Antibody Fv design against an actinomycete phosphopantetheine-binding protein

This site mixes acidic side chains with small and medium nonpolar ones, spread over helices and loops. A binder has to cover the greasy patches without leaving the nearby carboxylates or exposed backbone short of polar partners. The target is a phosphopantetheine-binding protein from Actinomycetes, possibly a single domain of it.

Target: MLAPVHAITTELIVGLIQAQVPDLGAEIPLSGDTDLWAAGMDSLSSVAVIVAVEEECDVEFPDELLTREVFSSAASIAAAVRSLT

Starting Fv: VH: DVQLQESGPSLVKPSQTLSLTCSVTGDSVTEDIYSWIRKFPGNRLEYMGFVDDDGDTYYNPSLKSRISITRDTSKNQYYLDLNSVTTEDTATYYCANDDDGYWGQGTLVTVSA VL: DIVLTQSPATLSVTPGNSVSLSCRASQSVKHYLHWYQQKSHESPRLLIKYVSVLDSGIPSRFSGSGSGTDFTLSINSVETEDFGMYFCQQIRELPVTFGGGTKLEIK

This is the structural model for those sequences.
Amino acid sequence: MLAPVHAITTELIVGLIQAQVPDLGAEIPLSGDTDLWAAGMDSLSSVAVIVAVEEECDVEFPDELLTREVFSSAASIAAAVRSLT
Amino acid sequence: DVQLQESGPSLVKPSQTLSLTCSVTGDSVTEDIYSWIRKFPGNRLEYMGFVDDDGDTYYNPSLKSRISITRDTSKNQYYLDLNSVTTEDTATYYCANDDDGYWGQGTLVTVSA
Amino acid sequence: DIVLTQSPATLSVTPGNSVSLSCRASQSVKHYLHWYQQKSHESPRLLIKYVSVLDSGIPSRFSGSGSGTDFTLSINSVETEDFGMYFCQQIRELPVTFGGGTKLEIK
């Protein structure tokens, strides 16, 4: 039994990334701390991840959060989403 | 590691209150969301409700106002009370935590005259 | 309430073969779908979180896919310890609901 329906978790973000960029986790499953840029995320796939996270979590990232650092891991993305709610 | 264990009577008469205890070890009952779930004969699972880290509760509307979930932080336990039981309440009752998705071993409660 | 319909109700398989189990939601649950395994006389064990994220200690022969309303649990090369019940669960909205289960049994 996992978090109530309102919780934003690092593992939710991992699941979204796996759905949007399936090649990223194809050989080795992603973890919350995986460096997404080192694992092969690029500018185009990062946009797909942003859109998926915004839709799933009902948030809109302000420009100051659309940074390479925020999108470097599922954990940092989850923390950014939690800061908006 | 968090462990959960259900305890309470295995037989309850109709119209009585079913009261169960979940004993939690390895973490504080105030540091997670703790749930009650039951499994009916025939493998149907029903989510009953929770108590959260602030002590606030949620109850499944299907149980109307028959259900109460409380906790005792000094004993690291939380409780299920289900009032006015009928034979339809016969099930295996589980407690579970949210962070890990761990369930207790379950306790069979039979409601019979 | 969101209804989760699992199919088939029973799936017979010879060890070594691969299988897929279906879970269909009555409305979108987005990525808020989990899978549990329950063997005889045991409590449910969490297998997969958020459609596709394996819980710690779960063998890589388990995988999950889908989104929205249509979800699949796949077991690559079924082993004898995999037989038992499998349940999907949605946590998108309260009350939390479960599927009716698929029994995986030896052929």
């Amino acid at each position: 039994m996992l978090a109530p329906v309102h919780a934003i978790t690092t593992e939710l973000i991992v699941g979204l990334i796996q759905a949007q960029v399936p090649d990223l986790g194809a050989e080795i499953p992603l973890s919350g701390d995986t460096d997404l840029w080192a694992a092969g995320m690029d500018s185009l796939s990062s946009v797909a991840v942003i859109v998926a996270v915004e839709e799933e979590c009902d948030v809109e990232f302000p420009d100051e959060l659309l940074t390479r650092e925020v999108f470097s891991s599922a954990a940092s993305i989850a923390a950014a989403v939690r800061s908006l709610t | 590691d968090v462990q959960l264990q259900e305890s309470g009577p295995s037989l309850v008469k109709p119209s009585q209150t079913l009261s169960l205890t979940c004993s939690v070890t390895g973490d504080s009952v105030t540091e997670d969301i703790y749930s009650w779930i039951r499994k009916f004969p025939g493998n149907r699972l029903e989510y009953m409700g929770f108590v959260d880290d602030d002590g606030d509760t949620y109850y499944n509307p299907s149980l109307k106002s028959r259900i109460s979930i409380t906790r005792d932080t000094s004993k690291n336990q939380y409780y299920l009370d289900l009032n006015s039981v009928t034979t339809e309440d016969t099930a295996t009752y589980y407690c579970a935590n949210d962070d890990d998705g761990y369930w207790g071993q379950g306790t069979l409660v039979t409601v019979s005259a | 309430d969101i209804v989760l319909t699992q199919s088939p109700a029973t799936l017979s398989v010879t060890p070594g073969n691969s299988v897929s189990l279906s879970c269909r939601a009555s409305q979108s649950v987005k990525h808020y779908l989990h899978w549990y395994q329950q063997k005889s006389h045991e409590s449910p064990r969490l297998l997969i979180k958020y459609v596709s994220v394996l819980d710690s200690g779960i063998p890589s022969r388990f995988s999950g896919s889908g989104s929205g309303t249509d979800f699949t649990l796949s077991i690559n090369s079924v082993e004898t310890e995999d037989f038992g019940m499998y349940f999907c669960q949605q946590i998108r909205e309260l009350p939390v609901t479960f599927g009716g289960g698929t029994k995986l049994e030896i052929k």

All structures and outcomes here are computed, with each edit's effect inferred from a predicted complex rather than measured. Numbering runs sequentially along each chain. Every step is compared with the baseline, the best design up to that point.

Step 1. Light-chain His31→Ile, in CDR-L1, is predicted to be helpful and is carried forward. Both side chains lie against target Gly15 and Leu16, but the backbone hydrogen bond to target Glu56 disappears. The pose shifts: light-chain Lys30 moves its salt bridge from target Asp58 to Glu56, and light-chain Tyr32 gains a hydrogen bond to Glu56. The gain may reflect this rearrangement as much as isoleucine itself.

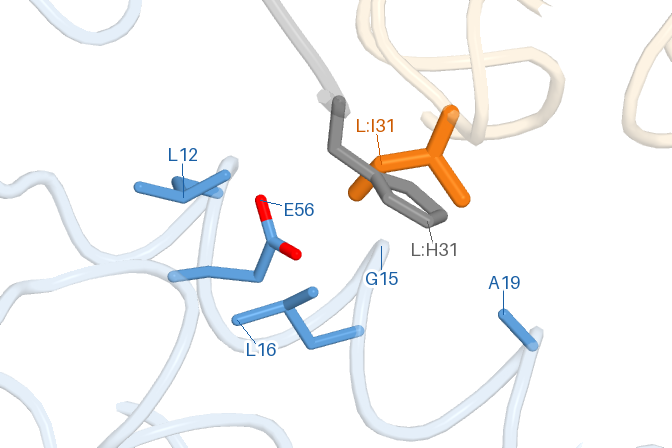
Light-chain His31→Ile near target Gly15, Leu16 and Glu56, with the old side chain gray, the new one orange and target residues blue. Each close-up shows one of several predicted models, with close polar atoms joined by dashes; a bond that most other predictions lack is treated as absent in the text.

Step 2. Heavy-chain Gly101→Ser with light-chain Ile31→Leu and Val53→Met ranks far lower. Gly101, in CDR-H3, has no consistent contact in the baseline, while Ile31 covers target Gly15 and Leu16, and Val53 in CDR-L2 covers target Glu11 and Val14. The variant yields no reliable pose, so the cause cannot be located.

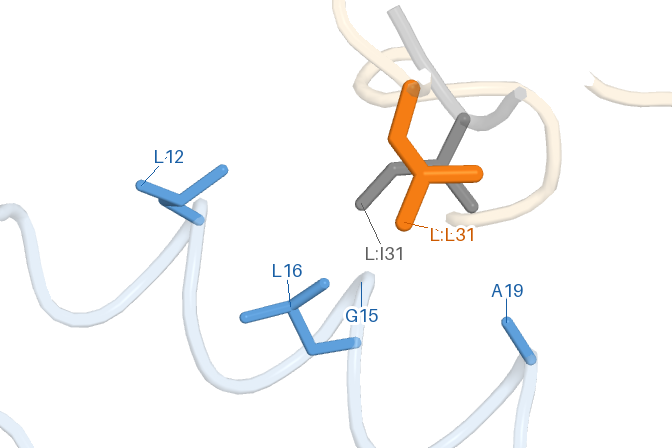
Light-chain Ile31→Leu beside target Leu12, Gly15 and Leu16.

Step 3. Heavy-chain Phe50→Ile and light-chain Tyr32→Arg together give a predicted gain and become the baseline. In CDR-H2, Ile50 meets target Leu2 and Pro4, where phenylalanine made no lasting contact. In CDR-L1, Arg32 replaces tyrosine's hydrogen bond to target Glu56 with a salt bridge and also bonds to the backbone of target Val5. Its long, cationic side chain suits an acid beside exposed backbone. The pose shifts again, and neither edit can take sole credit.

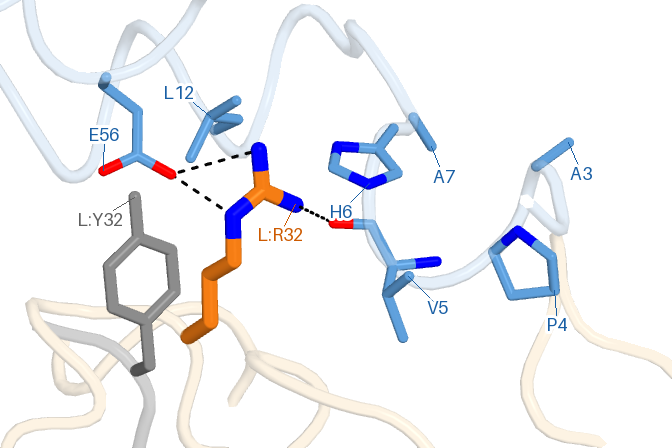
Light-chain Tyr32→Arg among target Val5, Ala7, Leu12 and Glu56.

Step 4. Light-chain Ile91→Asp, in CDR-L3, is predicted to be harmful and is dropped. Isoleucine only grazes target Pro4 and Val5, and aspartate holds no contact. Elsewhere, light-chain Tyr50 loses its hydrogen bond to target Thr9, and light-chain Asp55 comes close to the like-charged target Glu11. An unpaired carboxylate probably fits poorly beside this nonpolar stretch.

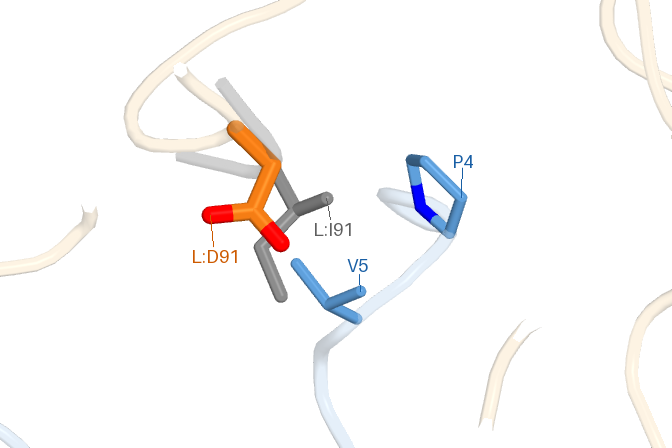
Light-chain Ile91→Asp next to target Pro4 and Val5.

Step 5. Light-chain Ile31→Leu, Tyr50→Arg and Val53→Thr are predicted to destabilize the complex severely. In the baseline, Tyr50 of CDR-L2 bonds to target Thr9 and rests on Glu11 and Leu12, while Ile31 and Val53 cover more of that helix. Arginine might seem a match for Glu11, but it gives up the aromatic ring. No dependable pose emerges to separate the edits.

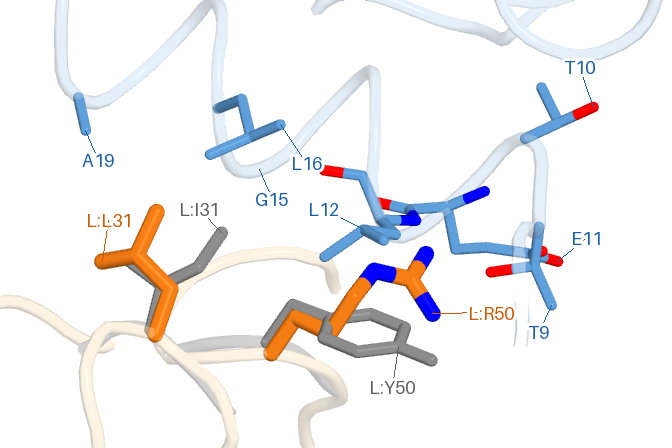
Light-chain Tyr50→Arg and Ile31→Leu, overlaid on the baseline pose near target Thr9, Glu11, Leu12 and Leu16.

Step 6. Combining heavy-chain Asp52→Trp with light-chain Tyr50→Lys and Ile91→Phe brings a large predicted loss. Asp52 in CDR-H2 only brushes target Leu2, and Ile91 is similarly marginal, so Tyr50 has the most contact to lose. The added bulk could also interfere, and the pose is too uncertain to tell.

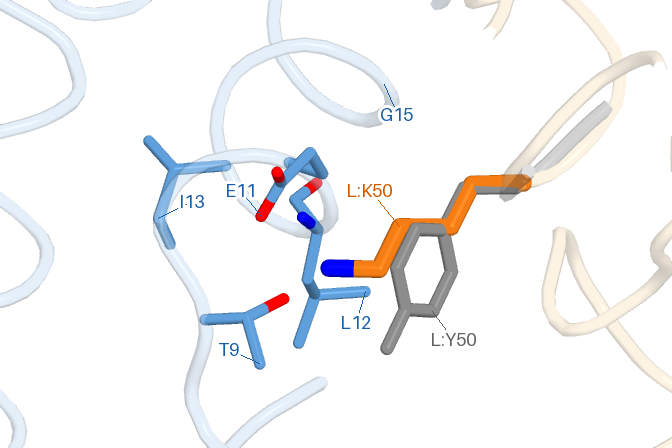
Light-chain Tyr50→Lys, placed on the baseline pose beside target Thr9, Glu11 and Leu12.

Step 7. Heavy-chain Ile33→Ser and Tyr34→Trp with light-chain Ile31→His rank higher, and all are kept. In CDR-H1, Ser33 gives up most of isoleucine's packing on target Ala3 and Pro4, and position 34 has no steady contact either way. The restored His31 still covers target Gly15 and Leu16, hydrogen-bonds to the Gly15 backbone, and regains its own backbone bond to target Glu56. Light-chain Lys30 again pairs with target Asp58. Set against step 1, this suggests that the preference at 31 depends on its surroundings, though the heavy-chain edits may supply the gain.

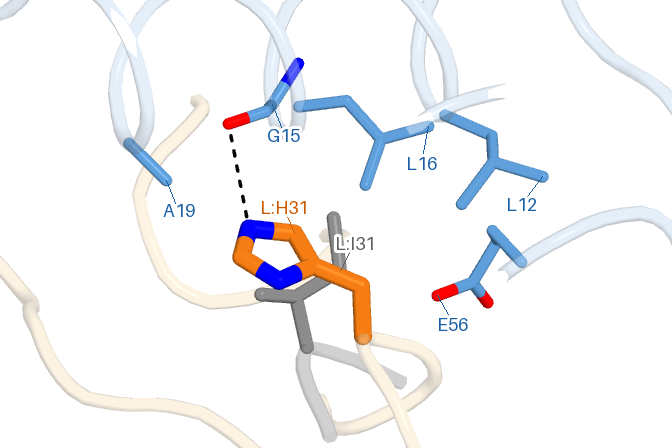
Light-chain Ile31→His with target Gly15, Leu16 and Glu56.

Step 8. With light-chain Arg32→Leu and Ile91→Phe, the design ranks much lower. Arg32 bridges target Glu56 and the backbone of what is now its other partner, target Ala7, and a leucine side chain can make neither bond. That is a plausible cause, but Phe91 is not tested alone and no trustworthy pose is available.

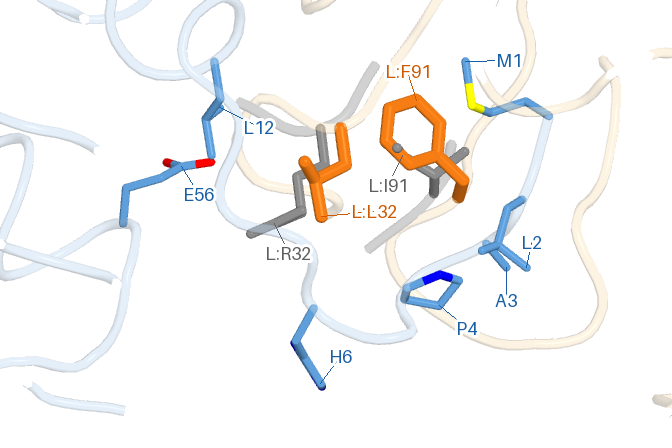
Light-chain Arg32→Leu and Ile91→Phe near target Pro4, Leu12 and Glu56.

Step 9. Heavy-chain Ile50→Phe plus light-chain Tyr50→Gln and Ser52→Thr is predicted to be very harmful. The edits disturb separate places: Ile50 on target Pro4, Tyr50 at target Thr9, Glu11 and Leu12, and Ser52 in CDR-L2, which hydrogen-bonds to target Gln18. Glutamine can form hydrogen bonds but lacks tyrosine's broad packing face. Without a settled pose, each edit's share is unknown.

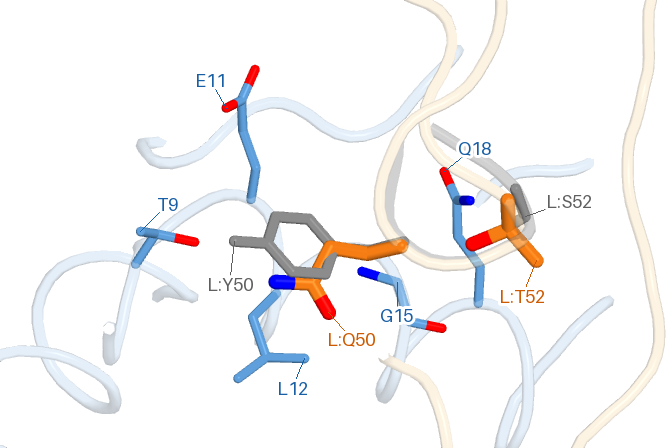
Light-chain Tyr50→Gln and Ser52→Thr, superimposed on the baseline pose by target Thr9, Glu11, Leu12 and Gln18.

Step 10. Light-chain Arg32→Ser alone produces a large predicted loss. Serine scarcely reaches target Glu56, and both the salt bridge and the bond to the target Ala7 backbone vanish. Light-chain Ser52 also lets go of target Gln18, and a new salt bridge from light-chain Arg92 to target Asp58 does not compensate. Arginine's reach and charge appear to steady the wider interface.

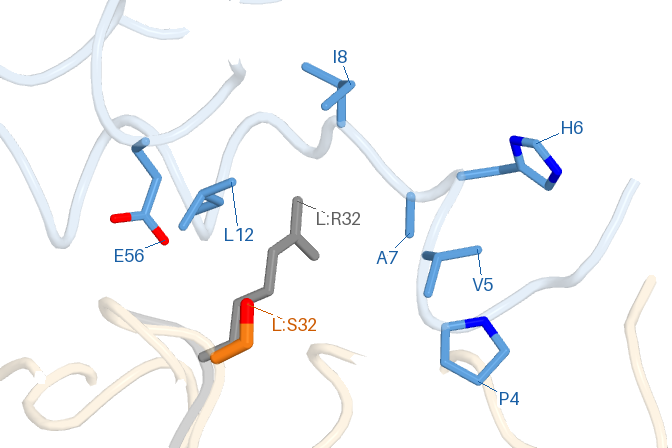
Light-chain Arg32→Ser near target Ala7 and Glu56.

Step 11. Heavy-chain Ile50→Val paired with light-chain Tyr50→Arg ranks far below the baseline. Valine shortens the side chain that meets target Pro4, and arginine again removes the ring from target Glu11 and Leu12. No reliable pose results. Tyrosine replacement is shared with steps 5, 6 and 9, which makes it the likelier cause without isolating it.

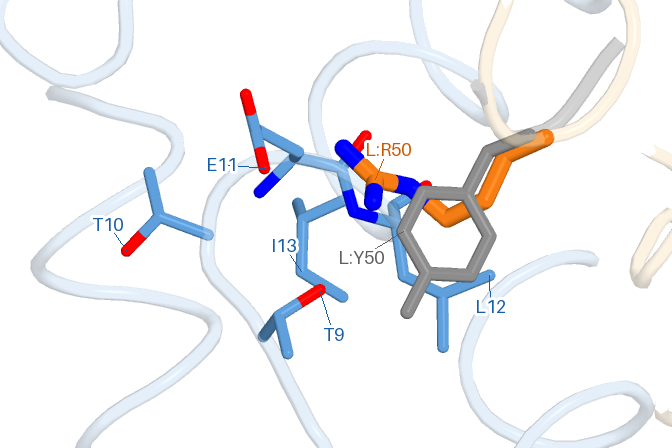
Light-chain Tyr50→Arg, laid onto the baseline pose at target Thr9, Glu11 and Leu12.

Step 12. Light-chain Tyr50→Phe is predicted to destabilize the complex, so tyrosine stays. The ring still sits on target Glu11 and Leu12, but the hydrogen bond to target Thr9 is gone. Since only the hydroxyl is removed, that bond likely matters. The loss is milder than in the combinations that remove the ring, consistent with useful packing as well.

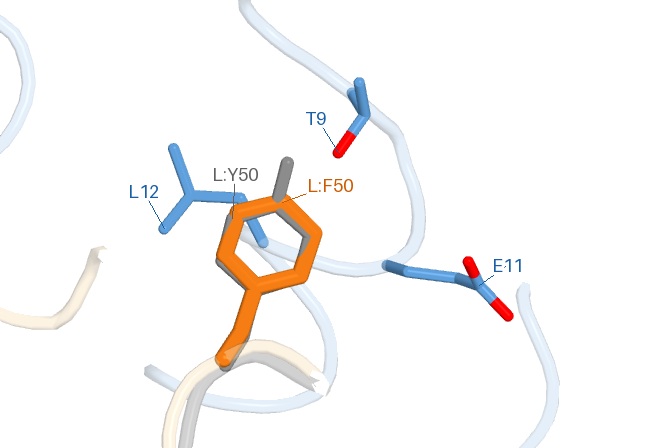
Light-chain Tyr50→Phe against target Thr9, Glu11 and Leu12.

Step 13. Light-chain Lys30→Tyr, Arg32→Trp and Arg92→Trp are predicted to be highly harmful. In the baseline, Lys30 of CDR-L1 pairs with target Asp58 and bonds to the backbone of target Glu55 and Glu56. Arg32 pairs with Glu56, while Arg92 in CDR-L3 just skims target Val5. Trading these cations for bulky aromatics probably deprives the acidic patch of partners, though no clear pose confirms this.

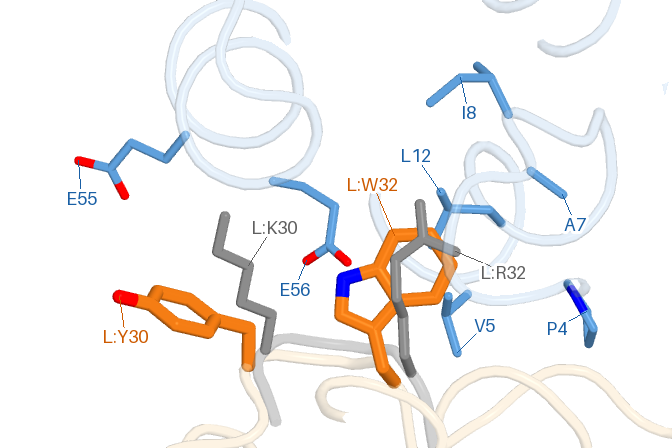
Light-chain Arg32→Trp and Lys30→Tyr, set on the baseline pose near target Ala7, Glu55 and Glu56.

Step 14. Light-chain Ser52→Asn is predicted to stabilize the complex and becomes the baseline. Asparagine keeps serine's hydrogen bonds to target Gln18, while also packing against target Gly15 and bonding to its backbone. Glycine leaves the helix backbone exposed, and the slightly longer amide seems well sized to reach it.

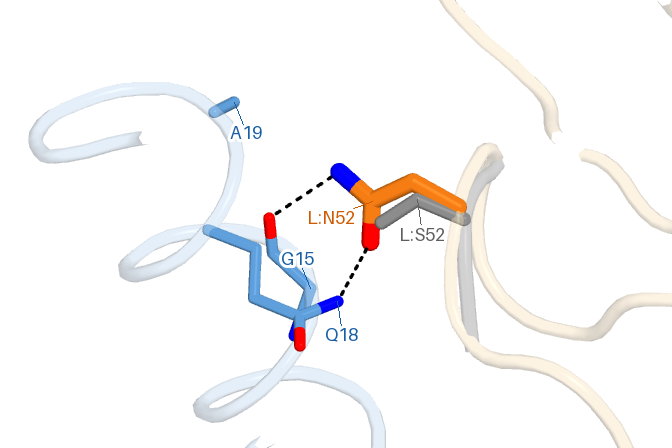
Light-chain Ser52→Asn beside target Gly15, Gln18 and Ala19.

Step 15. Heavy-chain Thr57→Gln, in CDR-H2, is predicted to be harmless but ranks about the same, and is not kept. Threonine is at the edge of contact with target Leu2, and glutamine finds no steady partner, so little seems at stake here.

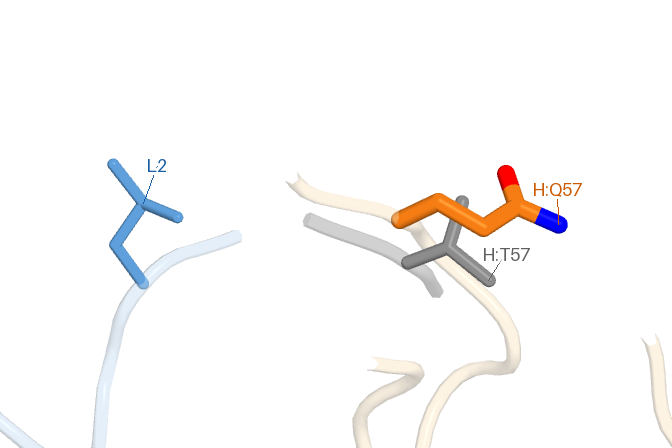
Heavy-chain Thr57→Gln near target Leu2.

The best design is the one from step 14, which ranks far above the start and has a confidently predicted interface. It carries heavy-chain Ile33→Ser, Tyr34→Trp and Phe50→Ile, and light-chain Tyr32→Arg and Ser52→Asn.

Final Fv: VH: DVQLQESGPSLVKPSQTLSLTCSVTGDSVTEDSWSWIRKFPGNRLEYMGIVDDDGDTYYNPSLKSRISITRDTSKNQYYLDLNSVTTEDTATYYCANDDDGYWGQGTLVTVSA VL: DIVLTQSPATLSVTPGNSVSLSCRASQSVKHRLHWYQQKSHESPRLLIKYVNVLDSGIPSRFSGSGSGTDFTLSINSVETEDFGMYFCQQIRELPVTFGGGTKLEIK

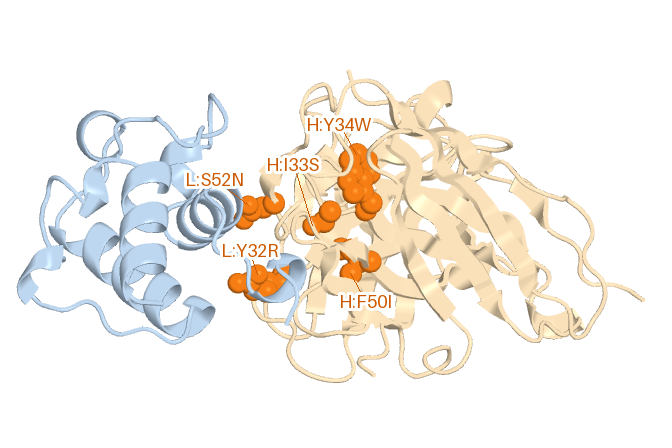
The final complex, with the target pale blue, the binder pale orange and side chains that differ from the start as orange spheres.

The predictions favor an interface carried mainly by the light chain. Single edits support arginine at 32 for target Glu56 and nearby backbone, tyrosine at 50 for both its ring and its bond to target Thr9, and asparagine at 52 for target Gly15 and Gln18. Modelled contacts also suggest keeping light-chain Lys30 and Lys49 opposite target Asp58 and Glu11, His31 and Val53 against the helix, and heavy-chain Ile50 on target Pro4, though none is shown to be essential. The predictions disfavor a short, neutral side chain at light-chain 32, removing the hydroxyl or ring of light-chain Tyr50, and an acid at light-chain 91.